Engineer: What surface does this antibody Fv cover on its target, a YD repeat-containing protein from Streptomyces?

Analyst: It covers several short strands, their connecting loops and a neighbouring helix, where many glutamates mix with arginines and nonpolar patches. Every structure and outcome here is a model prediction, so experiments could show different effects on binding.

Engineer: The target sequence is: MTEAQWQPTKSRYAVDSEGRIGRVVDRYEGSIYLRPPGGGREWTVPPEELRPPTQAEMREIQVFTTPVPGTTS

The starting Fv is: VH: EVQLVESGGGLVQPGGSLRLSCAASGFTSSSSYIHWVRQAPGKGLEWVASIQPSSGDTSYADSVKGRFTISADTSKNTAYLQMNSLRAEDTAVYYCARRAEKGEYPLGDLGFLYYWGQGTLVTVSS VL: DIQMTQSPSSLSASVGDRVTITCRASQSILDYLAWYQQKPGKAPKLLIYSASSLQSGVPSRFSGSRSGTDFTLTISSLQPEDFATYYCQQRSRFTQTRTFGQGTKVEIK

Predicted complex (target, then binder):
Amino acid sequence: MTEAQWQPTKSRYAVDSEGRIGRVVDRYEGSIYLRPPGGGREWTVPPEELRPPTQAEMREIQVFTTPVPGTTS
Amino acid sequence: EVQLVESGGGLVQPGGSLRLSCAASGFTSSSSYIHWVRQAPGKGLEWVASIQPSSGDTSYADSVKGRFTISADTSKNTAYLQMNSLRAEDTAVYYCARRAEKGEYPLGDLGFLYYWGQGTLVTVSS
Amino acid sequence: DIQMTQSPSSLSASVGDRVTITCRASQSILDYLAWYQQKPGKAPKLLIYSASSLQSGVPSRFSGSRSGTDFTLTISSLQPEDFATYYCQQRSRFTQTRTFGQGTKVEIK
């Protein structure tokens, strides 16, 4: 995926300029709202400060969002 | 010319309260977090709390949850750390810090603390 | 929780020596690790970001490397101004949490 073609659309994972990974949940008034993969408080990032996750980062997301035995998310 | 200046430190008795300020200048309208990091005398660095002024998103270290509150006033370019129920182990120099400005750095590499203030000393003793 | 084990806690060295400081993470943190230098009475200064990238204005005698969860800061030829305390610091990929190592004090021999 080239940087010019990628967009932070709803339900995609994105990495902010500080390296924090979140799921796109909304776009409002020029900002992207991100939520942690396991849920929690949202934060905002301008679209130009977002990039797609790398393959290694996607593996981290999958590990983080996998239910721990005996619990559900 | 980004600058961070802490103030509000001093001597306080256990159980007391103090409010620290972190005045920022040269601050852009980016999505940056402002962080508080403390260092007890002769000890290492400990991250304390952070806030994203644009969203109000906050995070706290377990050692201060329920006692400290971080806030920001964007009209004054200032972050605050309200410290309540202070304990002797809260004695430290308190720094505010933030990431580098957007620029030549690859996205994802700005999450480390490039700008630091001079620190303000908080002493908690009976 | 990710633990950062930094070693040694202190070392004595002479000008010109090669100095090696290590940090081990308790689990994978990819390249999300930085190294800071701190001199007495001063705020920390960022030296290395993203495990191995040299921050602008930092002398080339400083380098960082990663092997799995082991991270190394190397000073190839110690200078008088390098006597300081060094900290590694990881940051969380999912929260704003930062964890510092305990620090390594580099002293004159």

How do they meet?

Analyst: Numbering runs sequentially along each chain. HC and LC mark the antibody's heavy and light chains, and unprefixed residues are the target's. CDR-H1 reaches R20 and E49, CDR-H2 lies along R41 to T44, and CDR-H3 meets S17, E18 and E49. CDR-L1 rests on the helix, while CDR-L3 spans E18 to I21, P37 and the helix. Each variant is compared with the parent, the best design so far.

Engineer: Take LC S28->G with LC L30->P, in CDR-L1.

Analyst: That ranks far worse. In the parent, LC L30 rests against A56 and E60, and LC S28 grazes E60. The variant has no reliable pose. Glycine loosens a backbone and proline constrains it, so either may disturb the loop.

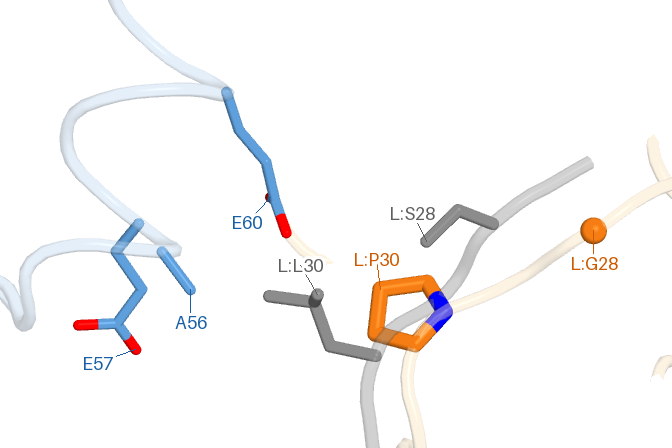
LC L30->P and LC S28->G near A56, E57 and E60, with old side chains in gray, new ones in orange and target residues in blue. In every panel, a dashed line is a polar contact in that particular model; the text follows the consensus of the predictions, so the two can differ.

Engineer: What about HC S30->V and HC S31->T, in CDR-H1?

Analyst: They are expected to hurt. HC T31 keeps serine's hydrogen bond to E49 and adds packing on P46, while HC V30 loses a marginal touch on E49. These contacts don't explain the decline.

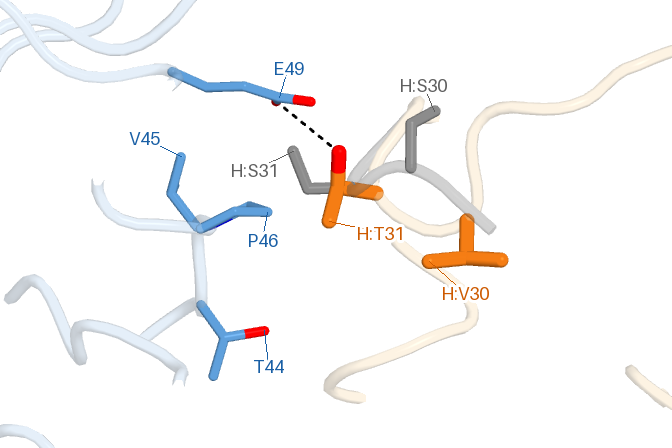
HC S31->T and HC S30->V beside T44, V45, P46 and E49.

Engineer: And HC K102->E with HC L107->D, in CDR-H3?

Analyst: The ranking falls sharply, and no dependable pose emerges. Both original residues lie lightly against a stretch containing E48. Adding negative charges beside the glutamates there probably causes repulsion.

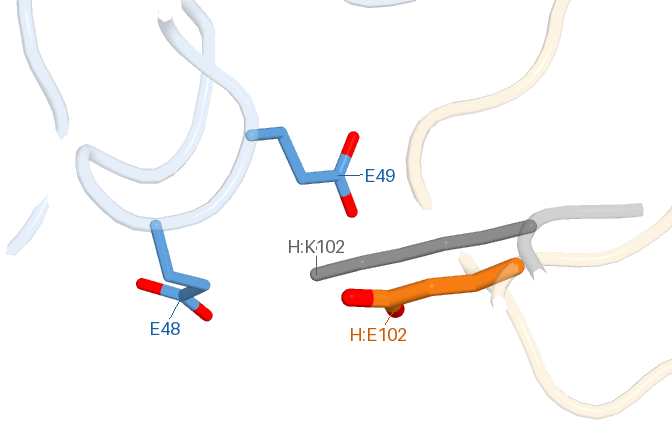
HC K102->E next to E48 and E49.

Engineer: How about HC T58->E in CDR-H2 with HC R99->H in CDR-H3?

Analyst: This variant ranks far worse. HC T58 only brushes R41, but HC R99 forms salt bridges with E18 and E49. Histidine is shorter and mostly neutral, which may be why the model cannot place the variant confidently, though the new glutamate could contribute.

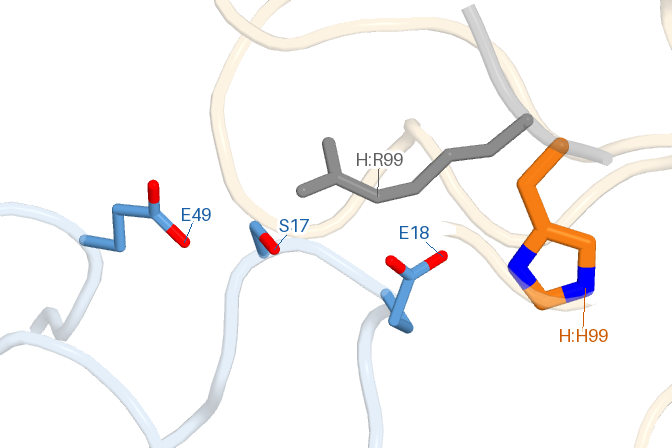
HC R99->H with S17, E18 and E49.

Engineer: Suppose it is HC R99->Y, with HC G111->H in the same loop.

Analyst: That is expected to hurt badly, and the pose is uncertain. Tyrosine cannot replace arginine's salt bridges, and histidine adds bulk where glycine skims S17 and E18. Both replacements of HC R99 remove its charge, a plausible common cause, although neither comes alone.

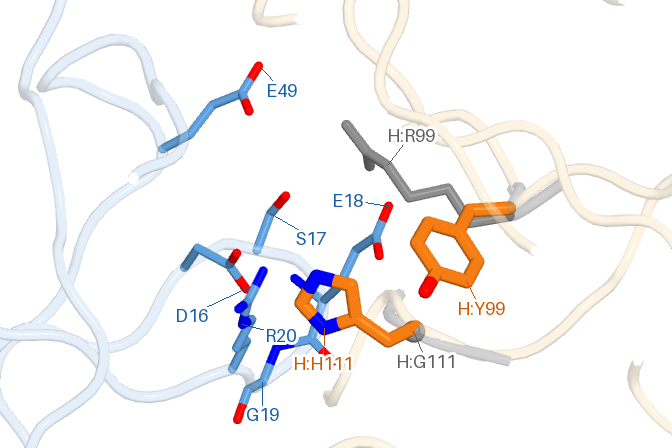
HC G111->H and HC R99->Y, laid onto the parent's pose, near D16 through R20 and E49.

Engineer: What does HC L107->D do alongside LC F94->I, in CDR-L3?

Analyst: It ranks worse. LC F94 nestles among I21, P37, E60, I61 and F64. Isoleucine retains the backbone hydrogen bond to R20 but packs only on P37, apparently too small to span this largely nonpolar pocket. HC D107 makes no lasting contact.

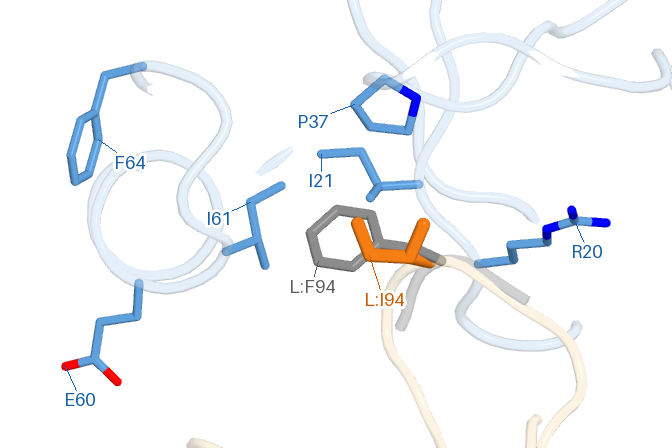
LC F94->I among R20, I21, P37, E60, I61 and F64.

Engineer: Consider HC S55->E in CDR-H2 and LC R93->L in CDR-L3.

Analyst: Together they are expected to hurt. LC L93 keeps the backbone bond to I21 and the packing on I21 and E60, but gives up the E60 salt bridge. HC E55 gains a hydrogen bond to T44, while HC G56 loses its bond to R41. The cost might come from the lost interactions or from placing an acid near E42.

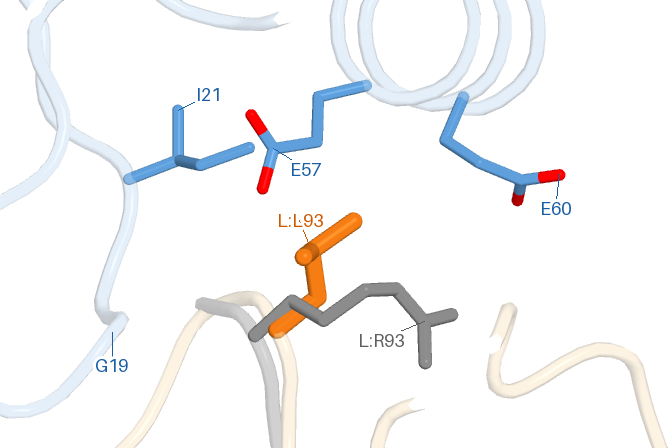
LC R93->L beside G19, I21, E57 and E60.

Engineer: And LC L30->V with LC F94->I?

Analyst: The pair ranks worse, without a trustworthy pose. Both substitutions shrink side chains that lie against the helix around E60, so poorer nonpolar coverage is a reasonable guess.

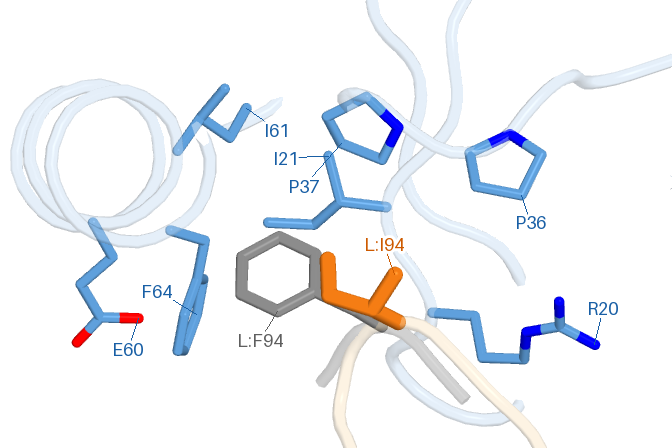
LC F94->I near I21, P36, P37, E60, I61 and F64.

Engineer: What about HC S54->R in CDR-H2 with LC R93->M?

Analyst: This ranks better and becomes the parent. HC S54 bonds only to T44, whereas arginine also reaches the target's S31 and lies across T44, V45 and P46. LC M93 preserves the backbone bond and packing but not the salt bridge. HC S55 now packs on W43, and LC S28 bonds to E60. Leucine at LC 93 makes the same contacts as methionine in a variant that ranks worse, so I suspect the arginine's reach matters, but nothing isolates it.

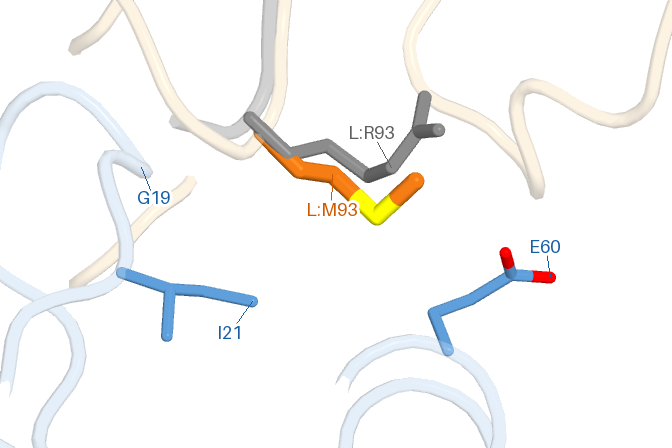
LC R93->M alongside G19, I21 and E60.

Engineer: How do HC G108->A in CDR-H3 and LC Q55->L in CDR-L2 fare?

Analyst: The ranking is essentially unchanged, so the parent stays. LC 55 is away from the target either way, and alanine loses glycine's faint contacts around S17. HC L107 lets go of R51 while HC S29 gains a bond to E49, changes that may offset each other.

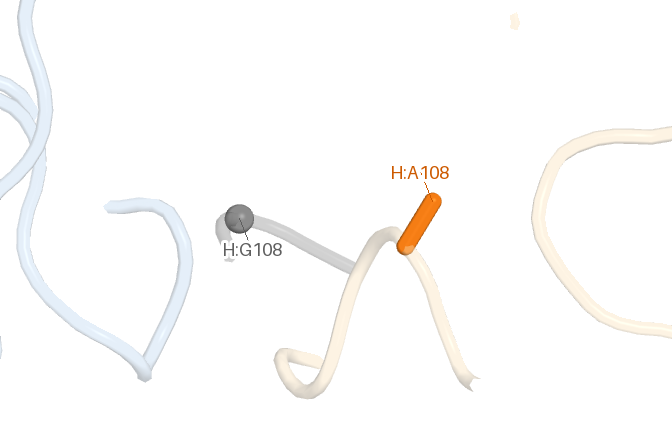
HC G108->A, with the parent laid onto the variant's pose and no target residue close enough to draw.

Engineer: Take HC S55->N with HC D109->N, in CDR-H2 and CDR-H3.

Analyst: They are expected to hurt considerably. HC N55 trades packing on W43 for a hydrogen bond to T44, while HC R54 loses its own bond to T44. HC Q52 leaves W43, and HC Y33 loses its bond to R20. Asparagine may unsettle CDR-H2, though HC N109 also drops aspartate's light touch on S17.

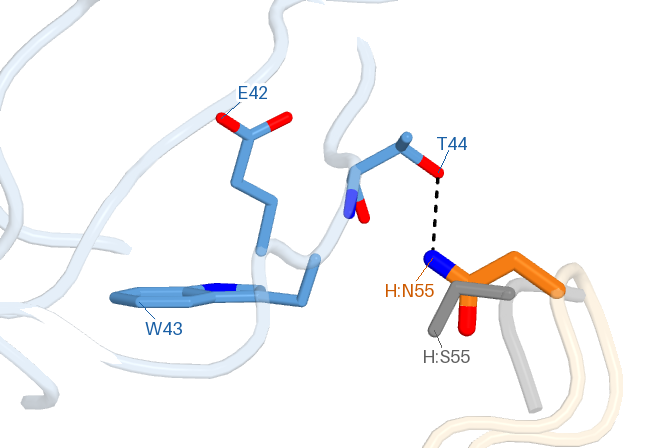
HC S55->N by E42, W43 and T44.

Engineer: And HC R54->L with HC S55->I?

Analyst: Far worse, by the ranking. HC I55 packs on W43 and T44, but leucine holds none of arginine's contacts, and HC Y33 and HC Q52 again lose their links to R20 and W43. This edge of the target seems to suit hydrogen bond donors more than purely nonpolar side chains.

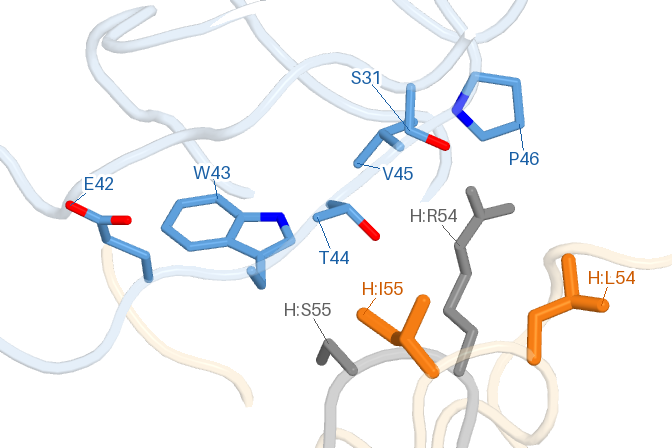
HC R54->L and HC S55->I along the target's S31 and E42 through P46.

Engineer: What happens with HC S55->G and LC L30->V?

Analyst: A large drop in rank follows. Glycine loses the W43 contact, as does HC Q52. Valine reaches only E60, where leucine also covers A56 and E57. Both shorter residues probably leave gaps, and their effects can't be separated.

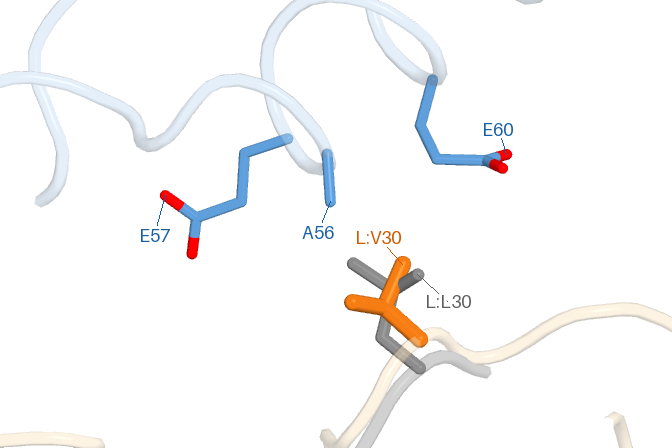
LC L30->V facing A56, E57 and E60.

Engineer: How about HC S32->N in CDR-H1 with HC G108->S?

Analyst: That ranks about level, leaving the parent in place. HC 32 just grazes E18 in either form. HC S108 gains packing on R51, but HC L107 and HC L110 lose backbone bonds to R51 and S17. Small side chains at HC 108 appear tolerated, with no evident advantage.

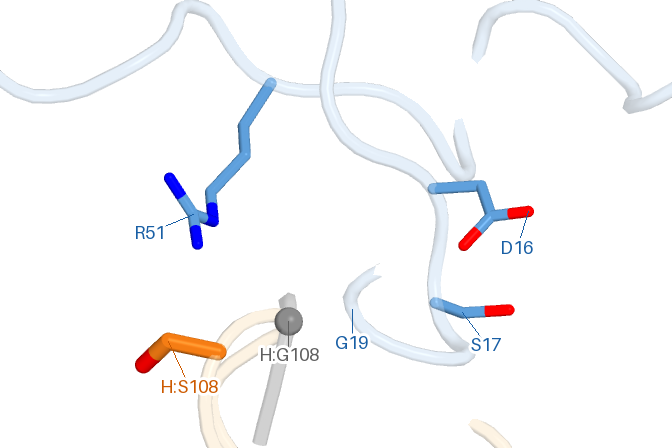
HC G108->S near D16, S17, G19 and R51.

Engineer: Consider HC S31->D with LC F94->I.

Analyst: This is expected to hurt a great deal. Aspartate loses serine's hydrogen bond to E49 and probably repels that glutamate. LC I94 again packs only on P37, and HC R54 loses its bond to T44. Every variant carrying that isoleucine ranks worse, though always with a second substitution.

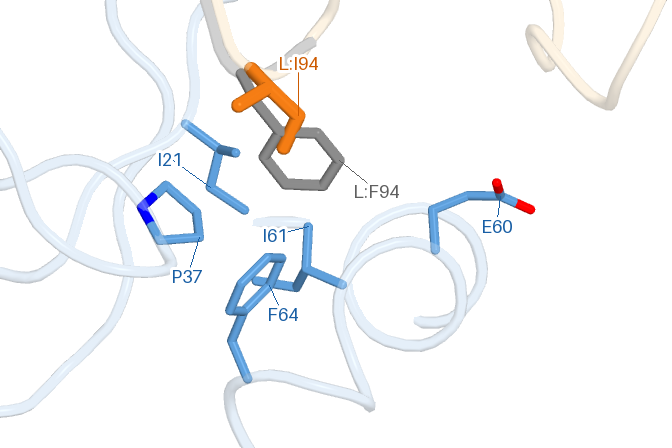
LC F94->I amid I21, P37, E60, I61 and F64.

Engineer: And HC S31->N with HC D109->L?

Analyst: It ranks far worse. HC N31 packs on P46 without bonding to E49, and HC R54 loses its T44 bond and its packing on V45 and P46. Asparagine may crowd the arginine. HC L109 also has no stable contact, so the cause remains open.

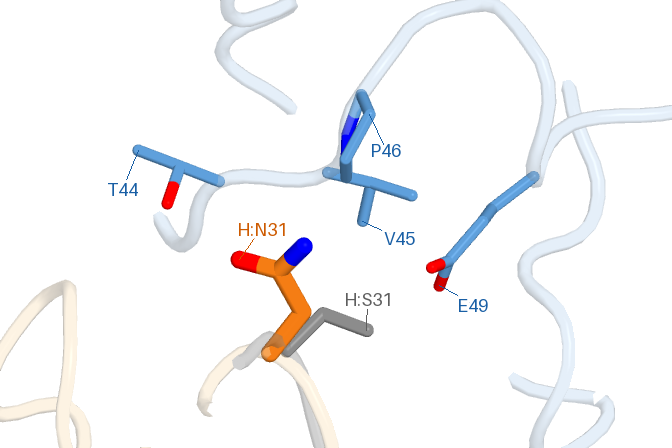
HC S31->N next to T44, V45, P46 and E49.

Engineer: What about HC D109->E with HC L110->N, in CDR-H3?

Analyst: They are expected to help, and both are carried forward. HC E109 forms a backbone-to-backbone hydrogen bond with S17, which aspartate only brushes. HC N110 keeps leucine's backbone bond to S17 without the packing, and HC G108 gains one to D16. HC R54 loses packing on V45 and P46, and HC Y33 a bond to E18. The new bonds involve the main chain, so the pair may work by reshaping the loop.

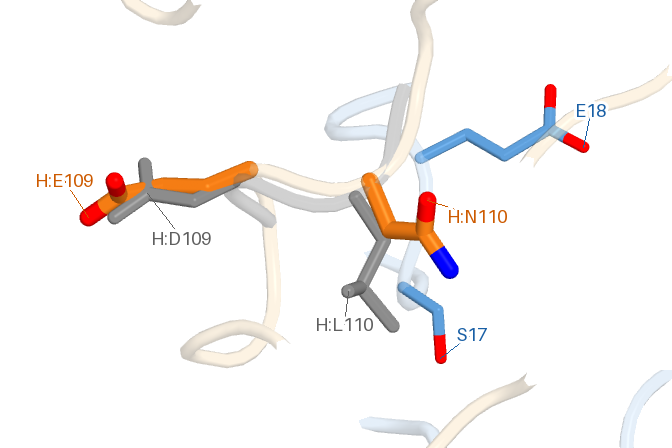
HC L110->N and HC D109->E beside S17 and E18.

Engineer: Which design is best overall?

Analyst: The one carrying HC S54->R, HC D109->E, HC L110->N and LC R93->M. It ranks far better than the start, with a confidently predicted interface. Its sequence is: VH: EVQLVESGGGLVQPGGSLRLSCAASGFTSSSSYIHWVRQAPGKGLEWVASIQPRSGDTSYADSVKGRFTISADTSKNTAYLQMNSLRAEDTAVYYCARRAEKGEYPLGENGFLYYWGQGTLVTVSS VL: DIQMTQSPSSLSASVGDRVTITCRASQSILDYLAWYQQKPGKAPKLLIYSASSLQSGVPSRFSGSRSGTDFTLTISSLQPEDFATYYCQQRSMFTQTRTFGQGTKVEIK

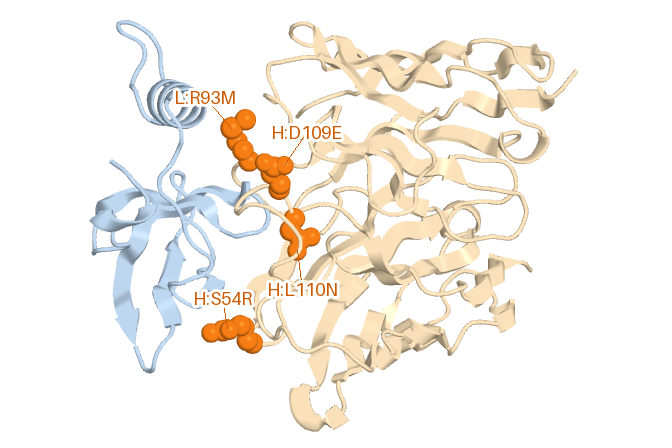
The whole final complex, with the target in pale blue, the binder in pale orange and side chains that differ from the start as orange spheres.

Engineer: So what does this target want from a binder?

Analyst: The substitutions come in pairs, so single-position preferences are inferences. The predictions favor positive charge facing the acidic loops, with HC R99 at E18 and HC K102 at E49, and a small hydroxyl at HC S31. Along the strand, they favor the long donor HC R54 reaching T44 and the target's S31, serine at HC 55 against W43, and HC D57 pairing with R20. HC 108 to 110 should let the backbone bond with D16 and S17.

On the helix side, they favor an aromatic ring at LC 94 and leucine at LC 30. LC 93 can be a neutral methionine that keeps the packing and the backbone bond to I21.

They disfavor new acids near E48 and E49, removing the charge at HC 99, shrinking LC L30 or LC F94, and replacing HC S55, even with a residue that adds a contact of its own.